# Substitutions in a nanobody against a bacterial reactive intermediate/imine deaminase

The target, reactive intermediate/imine deaminase: MEKTVIKTNKAPVPVARYSQGIKIGNMLYTQGTIALDPQTNKMVEGDIIVQTKRVFESLTAILDSAGMKPEDVIKANVYVSDLKDFQEFNKLYNAYFPADPPPVRTTVQAKLPLNALVEVEVVAWKA

The starting nanobody, numbered sequentially along its chain: QVQLQESGGGLVQPGGSLRLSCAASGLISSKGWMSWYRQAPGKERELVATTFGSTGSPQYADSVKGRFTISRDNAKNTVSLQMNSLKPEDTAVYYCNLDQKVGGSYYDYWGQGTQVTVSS

Folding the sequences together gives this model.
Amino acid sequence: MEKTVIKTNKAPVPVARYSQGIKIGNMLYTQGTIALDPQTNKMVEGDIIVQTKRVFESLTAILDSAGMKPEDVIKANVYVSDLKDFQEFNKLYNAYFPADPPPVRTTVQAKLPLNALVEVEVVAWKA
Amino acid sequence: QVQLQESGGGLVQPGGSLRLSCAASGLISSKGWMSWYRQAPGKERELVATTFGSTGSPQYADSVKGRFTISRDNAKNTVSLQMNSLKPEDTAVYYCNLDQKVGGSYYDYWGQGTQVTVSS
Repeated sequence: MEKTVIKTNKAPVPVARYSQGIKIGNMLYTQGTIALDPQTNKMVEGDIIVQTKRVFESLTAILDSAGMKPEDVIKANVYVSDLKDFQEFNKLYNAYFPADPPPVRTTVQAKLPLNALVEVEVVAWKA
Repeated sequence: QVQLQESGGGLVQPGGSLRLSCAASGLISSKGWMSWYRQAPGKERELVATTFGSTGSPQYADSVKGRFTISRDNAKNTVSLQMNSLKPEDTAVYYCNLDQKVGGSYYDYWGQGTQVTVSS
């Protein structure tokens, strides 16, 4: 089973030694994504709502490049800089993942790169 | 460049209904965010309703769940907010918002707002 590297300029380019996504068989593993502008590689200005929108737009670009969609996501790891933002984050999360069953999820508070408010990585599977 | 124009605001009695409409001058992306926000005097702007592209499901602020419905009309290139069972607490300026990619860059577009006033 060969690994396929997923690369797209529609999501933030890696700033260290990691891949945006690795596909092996029917499984896709994505990078942790923060709200970087893919064109400038700088953090977008904005609150948790703005940054979460950018994160999911970038994750969508990575999924698209792997021939996958948000409904193919089976696991989401969520990292927020302050858990008081979780309820607002969760509204956008629920809007993004409406399919049944929803992905399994872990959410933790952590200090994030570049003082990001949120970071998300996903695992996807498609038959 | 997308420009947004809200309409449908006005004065209504408690328990009444209004339908807000947001016309877009450019393409509404199938992979972007469509939202309604509101801002009451002296308060911060708050998210009222949001949905993602053509595949997402609407989500609402707790204070409006069951009373408000966001929808999209692709043929008319509009986003709407149906507001039922209105309360004085819903009094605010309502803003339409699109957050989407155009020409490889992400843009956060806002309308100028429409006033909703709920009072006897």

All structures and effects on binding described here come from computational prediction, not from measurement.

## Trial 1: K31Y

Replacing K31 in the nanobody's CDR1 with tyrosine is predicted to impair binding. The lysine rests against T60 and D64 on a target helix and forms a salt bridge with D64. Tyrosine keeps only the T60 contact. The lost charge pair is the likely cost, and a new hydrogen bond from binder Y106 to target S58 does not make up for it.

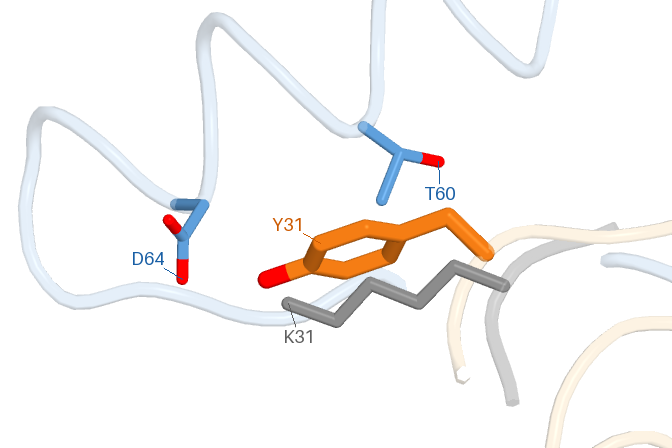
K31Y beside target T60 and D64, with the old side chain in gray, the new one in orange and target residues in blue. The close-ups each come from a single predicted structure, whose polar contacts are dashed; the text goes by what most predictions agree on, which may be fewer bonds.

## Trial 2: F52L

F52L, in CDR2, is predicted to impair binding severely. The phenylalanine lies against target Y96, whereas the leucine variant cannot be placed on the target with confidence, so its contacts are unknown. Leucine is also hydrophobic, but it may be unable to fill the space of a flat aromatic ring.

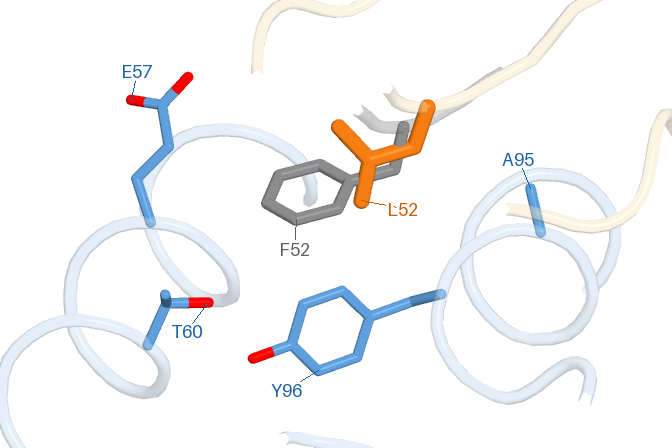
F52L with target E57, T60, A95 and Y96.

## Trial 3: Y106Q

Predicted binding is essentially unchanged when Y106 in CDR3 becomes glutamine. The tyrosine hydrogen-bonds to the backbone of target K10 and touches P38, R54 and E57. Glutamine stays against R54 and hydrogen-bonds to E57.

Elsewhere, binder W33 and S35 lose their hydrogen bonds to target K53, while W33 gains one to target E57 and binder D99 forms a salt bridge with K53. These exchanges seem to balance, and the starting design remains the current lead.

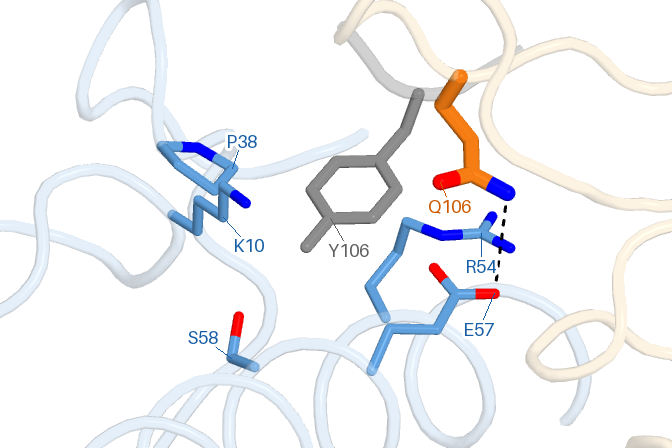
Y106Q among target K10, P38, R54, E57 and S58.

## Trial 4: G104T

The CDR3 substitution G104T is predicted to improve binding. Glycine and threonine make the same backbone hydrogen bond to Q39 in a target loop, so the contacts offer no explanation. One possibility is that the branched threonine restrains a loop that glycine leaves flexible. This variant becomes the current lead.

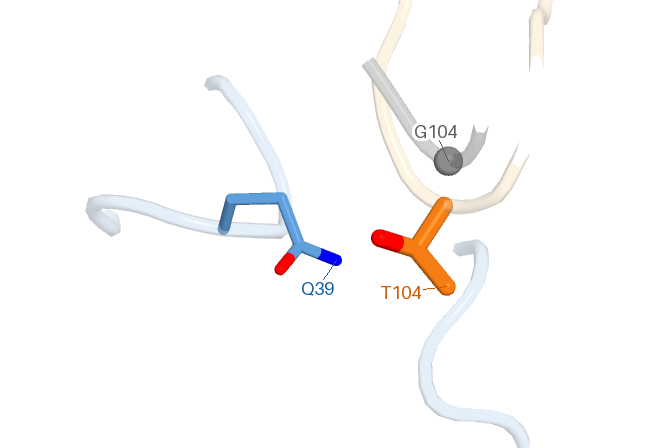
G104T next to target Q39.

## Trial 5: F52Y

Adding a hydroxyl to the CDR2 ring through F52Y is predicted to impair binding. In the current lead, F52 sits against both T60 and Y96 of the target. Tyrosine keeps the Y96 contact and hydrogen-bonds to T60, but two other interactions disappear: the hydrogen bond from binder S35 to target K53, and a salt bridge between binder D62 and target K91. Accommodating the hydroxyl may shift the nanobody enough to cost more than the new bond provides.

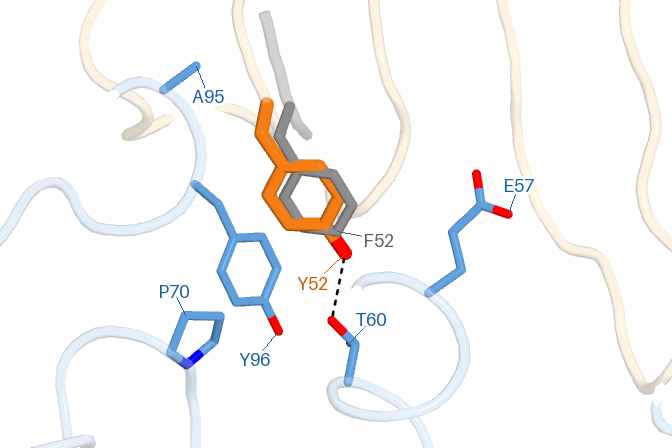
F52Y with target E57, T60, P70, A95 and Y96.

## Trial 6: Y106R

With arginine in place of CDR3's Y106, the model predicts impaired binding. Of the tyrosine's target partners, K10, P38, R54 and E57, arginine retains only R54, which brings two positive charges together. Binder K101 gains a contact with target E57, but binder W33 loses both its contact with E57 and its bond to the target K53 backbone, and binder K31 leaves target T60. Repulsion from R54 plausibly unsettles the wider interface.

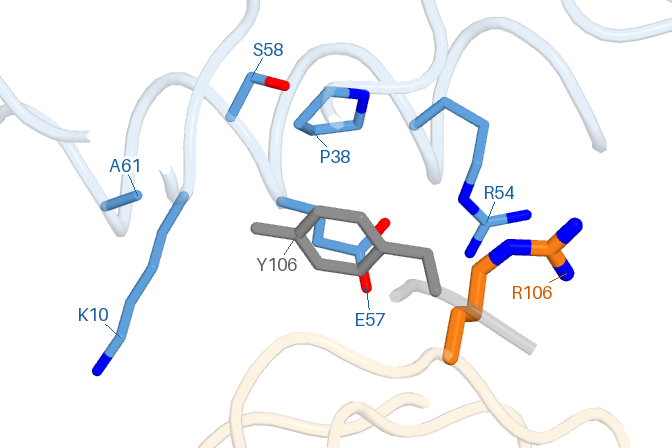
Y106R among target K10, P38, R54, E57, S58 and A61.

## Trial 7: Y106K

Y106K leaves predicted binding about where it was. The lysine replaces the tyrosine's contacts with no lasting ones of its own. Binder K101 moves from target K10 to Q39, and binder D99 loses its salt bridge with target R54.

Why these losses cost so little is unclear. Lysine may escape arginine's penalty because its charge does not settle beside R54. The current lead keeps Y106.

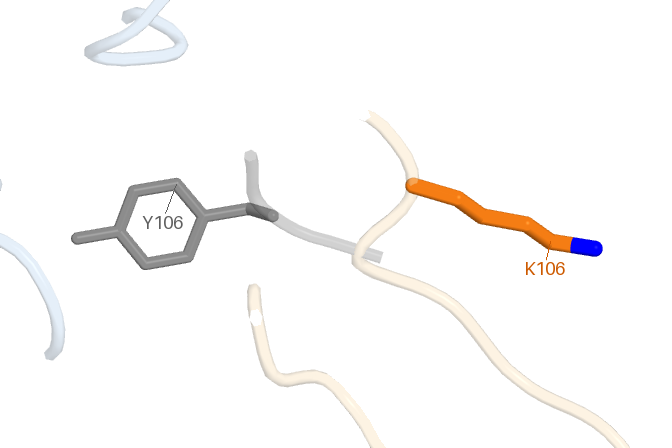
Y106K, with the old binder laid onto the new pose and no target residue near enough to draw.

## Trial 8: K101Q

Exchanging K101 in CDR3 for glutamine is predicted to improve binding. The binder's lysine lies against another lysine, target K10. Glutamine preserves that contact and adds a hydrogen bond to the K10 backbone, while binder Y106 gains one to the backbone of target S58. A neutral amide probably suits this spot because it can form hydrogen bonds without adding positive charge beside K10. K101Q joins G104T in the current lead.

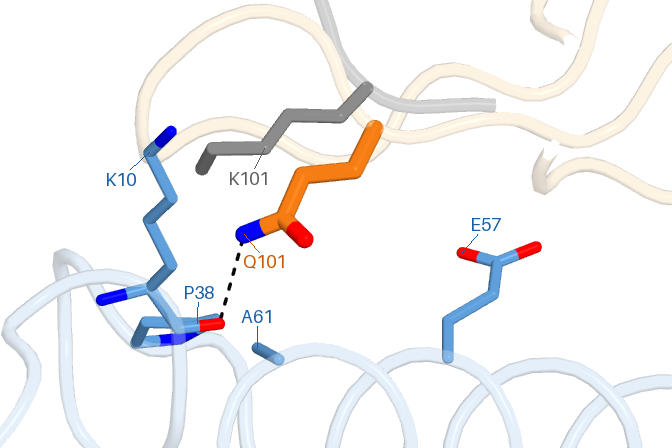
K101Q with target K10, P38, E57 and A61.

## Trial 9: Y107R

Y107R, further along CDR3, is predicted to improve binding. The tyrosine only grazes target R54, and the arginine has no persistent target contact, so the benefit appears to be indirect.

Binder Q101 gains a hydrogen bond to target R54, and binder Y106 shifts from target P38 to D37 and V44. Meanwhile, binder D99 loses its salt bridge with R54 and binder S105 loses a hydrogen bond to target Q39. The loop may fit better in this arrangement. Y107R is carried forward as part of the current lead.

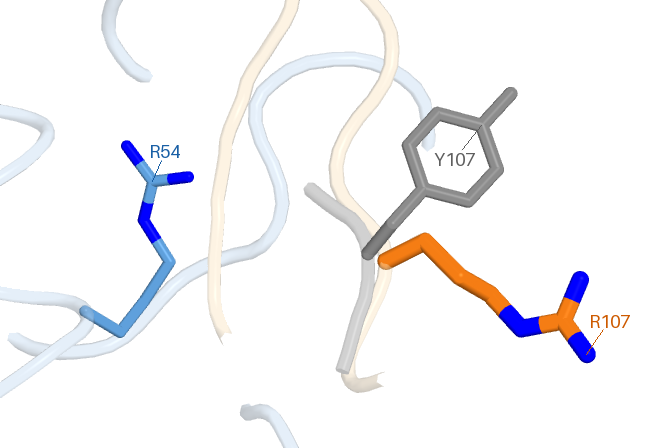
Y107R near target R54.

## Trial 10: S105Y

Enlarging S105 in CDR3 to tyrosine is predicted to impair binding. The serine only brushes target Q39, while the tyrosine settles against it. Binder Q101 also gains contact with target K10, but binder Y106 loses target D37. The bulky ring may disturb its neighbour's placement, although the contacts alone do not clearly account for the decline.

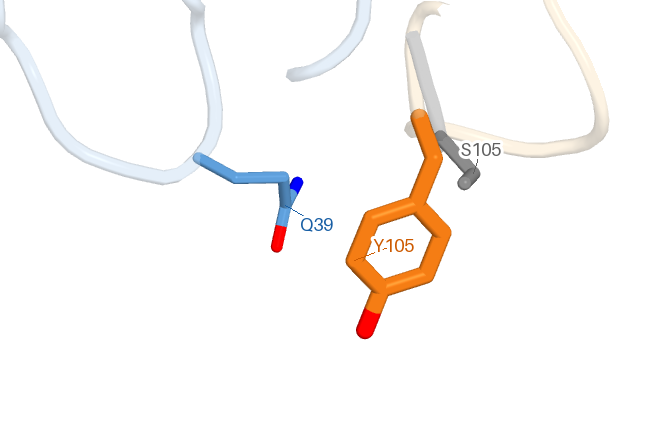
S105Y beside target Q39.

## Trial 11: K31L

Leucine at CDR1 position 31 is predicted to impair binding sharply. Like tyrosine earlier, it keeps the lysine's contact with target T60 but cannot pair with D64. The salt bridge from binder D62 to target K91 also goes, as does binder Y106's contact with target D37. Binder D99 pairs with target K53 and moves clear of E57, without rescuing the design. Both uncharged replacements thus suggest that the salt bridge to D64 matters.

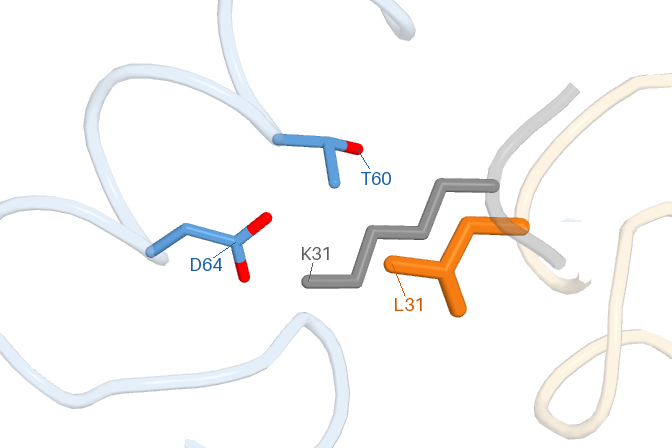
K31L with target T60 and D64.

## Trial 12: F52W

The larger CDR2 ring of F52W is predicted to impair binding. Tryptophan keeps the phenylalanine's contacts with target T60 and Y96 and also reaches E57. Binder D99, Q101 and Y106 pick up interactions with target R54, K10 and P38, respectively. However, binder D62 loses its salt bridge to target K91, as it does with F52Y, and Q101 loses its hydrogen bond to R54.

Smaller, more polar and larger replacements have now all fared worse, which suggests a site closely matched to phenylalanine.

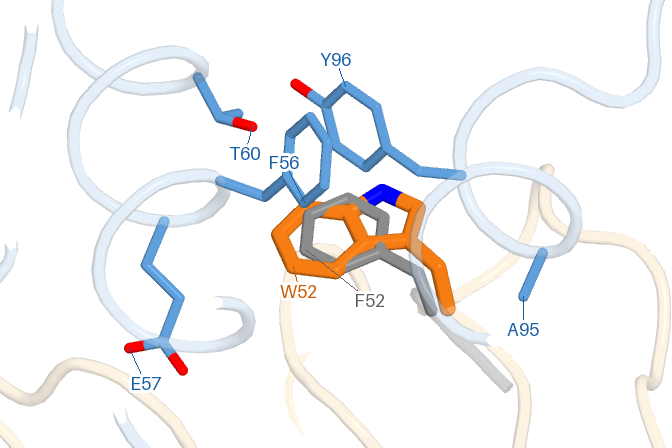
F52W among target F56, E57, T60, A95 and Y96.

## Trial 13: W33K

W33K, in CDR1, is predicted to impair binding drastically. The tryptophan hydrogen-bonds to the backbone of target K53 and nestles among K53, F56, E57, L92, A95 and Y96, spanning two helical stretches. With lysine, no reliable arrangement of the complex emerges. A slender, charged chain is probably a poor substitute for a broad ring on this largely hydrophobic patch, especially so near K53.

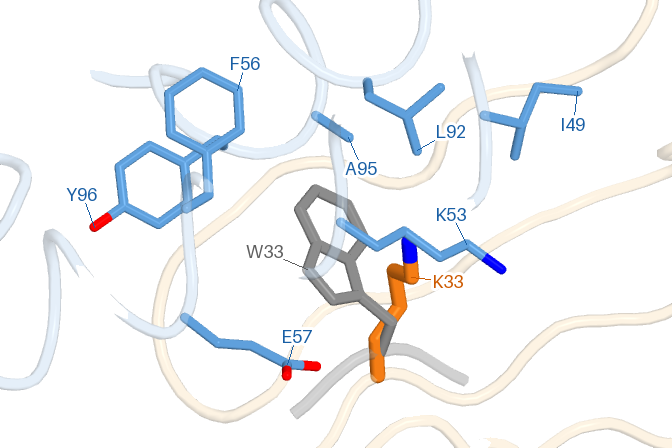
W33K, with the variant laid onto the earlier design's pose among target I49, K53, F56, E57, L92, A95 and Y96.

## Trial 14: Q100L

Changing Q100 in CDR3 to leucine is predicted to impair binding greatly. The glutamine makes only marginal contact with target E57, and leucine makes no consistent contact with the target. Yet binder Q101 loses its hydrogen bond to the target K10 backbone, and binder Y106 loses target D37. Q100 may therefore help shape the loop, positioning neighbours that do the touching.

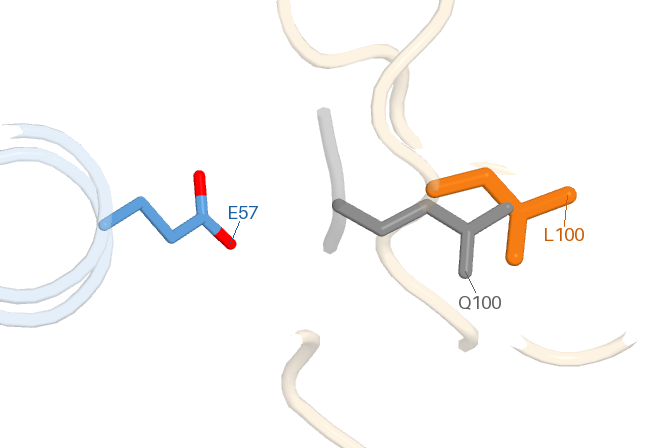
Q100L near target E57.

## Trial 15: T104G

Returning CDR3 position 104 to glycine is predicted to impair binding. In the current lead, T104 lies against target N9 and K10 and hydrogen-bonds to Q39. Glycine offers only a backbone bond to Q39. Binder D99, Q101 and Y106 regain interactions with target R54, K10 and P38, respectively, but Q101 loses its bond to R54.

Threonine is thus preferred in two different backgrounds, and here its side-chain packing supplies a plausible reason.

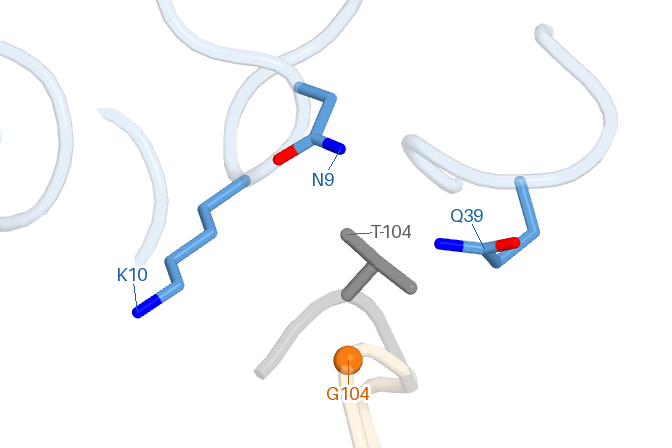
T104G with target N9, K10 and Q39.

## Trial 16: Y106S

Shrinking Y106 in CDR3 to serine is predicted to impair binding. The tyrosine now spans target D37, V44, R54 and E57, whereas serine touches R54 and hydrogen-bonds to E57. Binder D99 regains its salt bridge and packing with R54, and binder S105 bonds to target Q39, but the hydrogen bond from binder Q101 to R54 is lost.

Glutamine made the same direct contacts as serine at no apparent cost, though in the starting design. The ring may matter more in the rearranged loop, or serine may simply be too short.

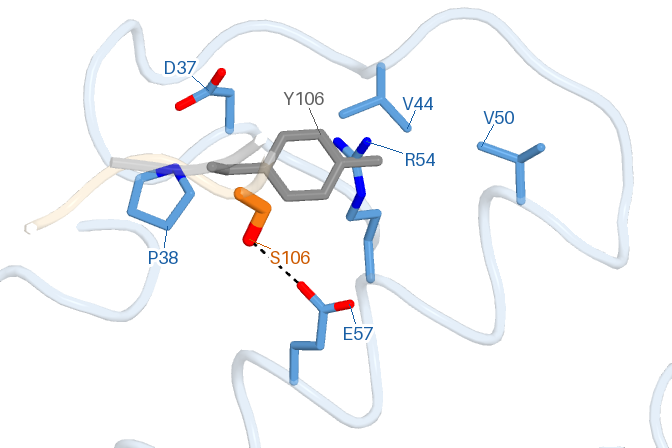
Y106S among target D37, P38, V44, V50, R54 and E57.

## The final design

The best design overall carries G104T, K101Q and Y107R, all in CDR3. It is predicted to bind far better than the starting nanobody, and its interface is modelled with confidence.

Final sequence: QVQLQESGGGLVQPGGSLRLSCAASGLISSKGWMSWYRQAPGKERELVATTFGSTGSPQYADSVKGRFTISRDNAKNTVSLQMNSLKPEDTAVYYCNLDQQVGTSYRDYWGQGTQVTVSS

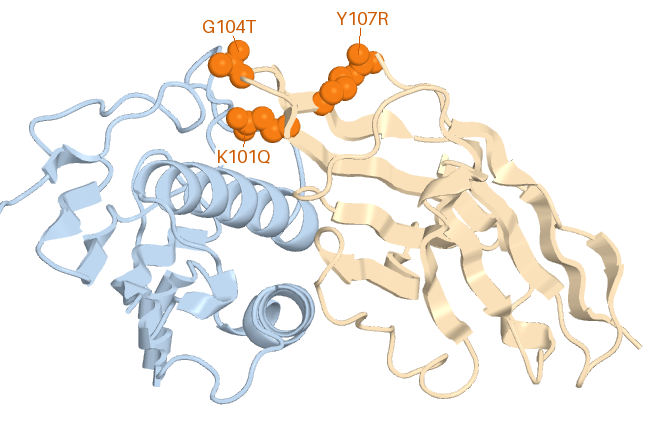
The whole final complex, with the target in pale blue, the binder in pale orange and the side chains that differ from the start as orange spheres.

## What this target wants from a binder

On the target's helical surface, the predictions favor tryptophan at binder position 33 to cover the patch around F56, L92 and Y96, phenylalanine at 52 against T60 and Y96, and lysine at 31 to pair with D64. Binder S35, Y37 and N97 hydrogen-bond to target K53, while binder L47, S57, Q59 and D62 extend the interface to target I49, the K91–A95 stretch and P98. These supporting positions were not varied, so their preferences are unknown.

Toward the target's loops, the predictions favor neutral, polar side chains in CDR3: glutamine at 101 for target K10 and R54, and threonine at 104 for target N9, K10 and Q39. Tyrosine is worth keeping at 106, although glutamine and lysine were tolerated in earlier designs. Glutamine at 100 and arginine at 107 are also favored, apparently for their influence on the loop.

The predictions argue against uncharged replacements at binder position 31, lysine at 33, changes of size or polarity at 52, leucine at 100, glycine at 104, tyrosine at 105, and arginine or serine at 106. They also caution against judging a substitution by one new contact, since an added bond or a larger ring often comes with losses elsewhere in the interface.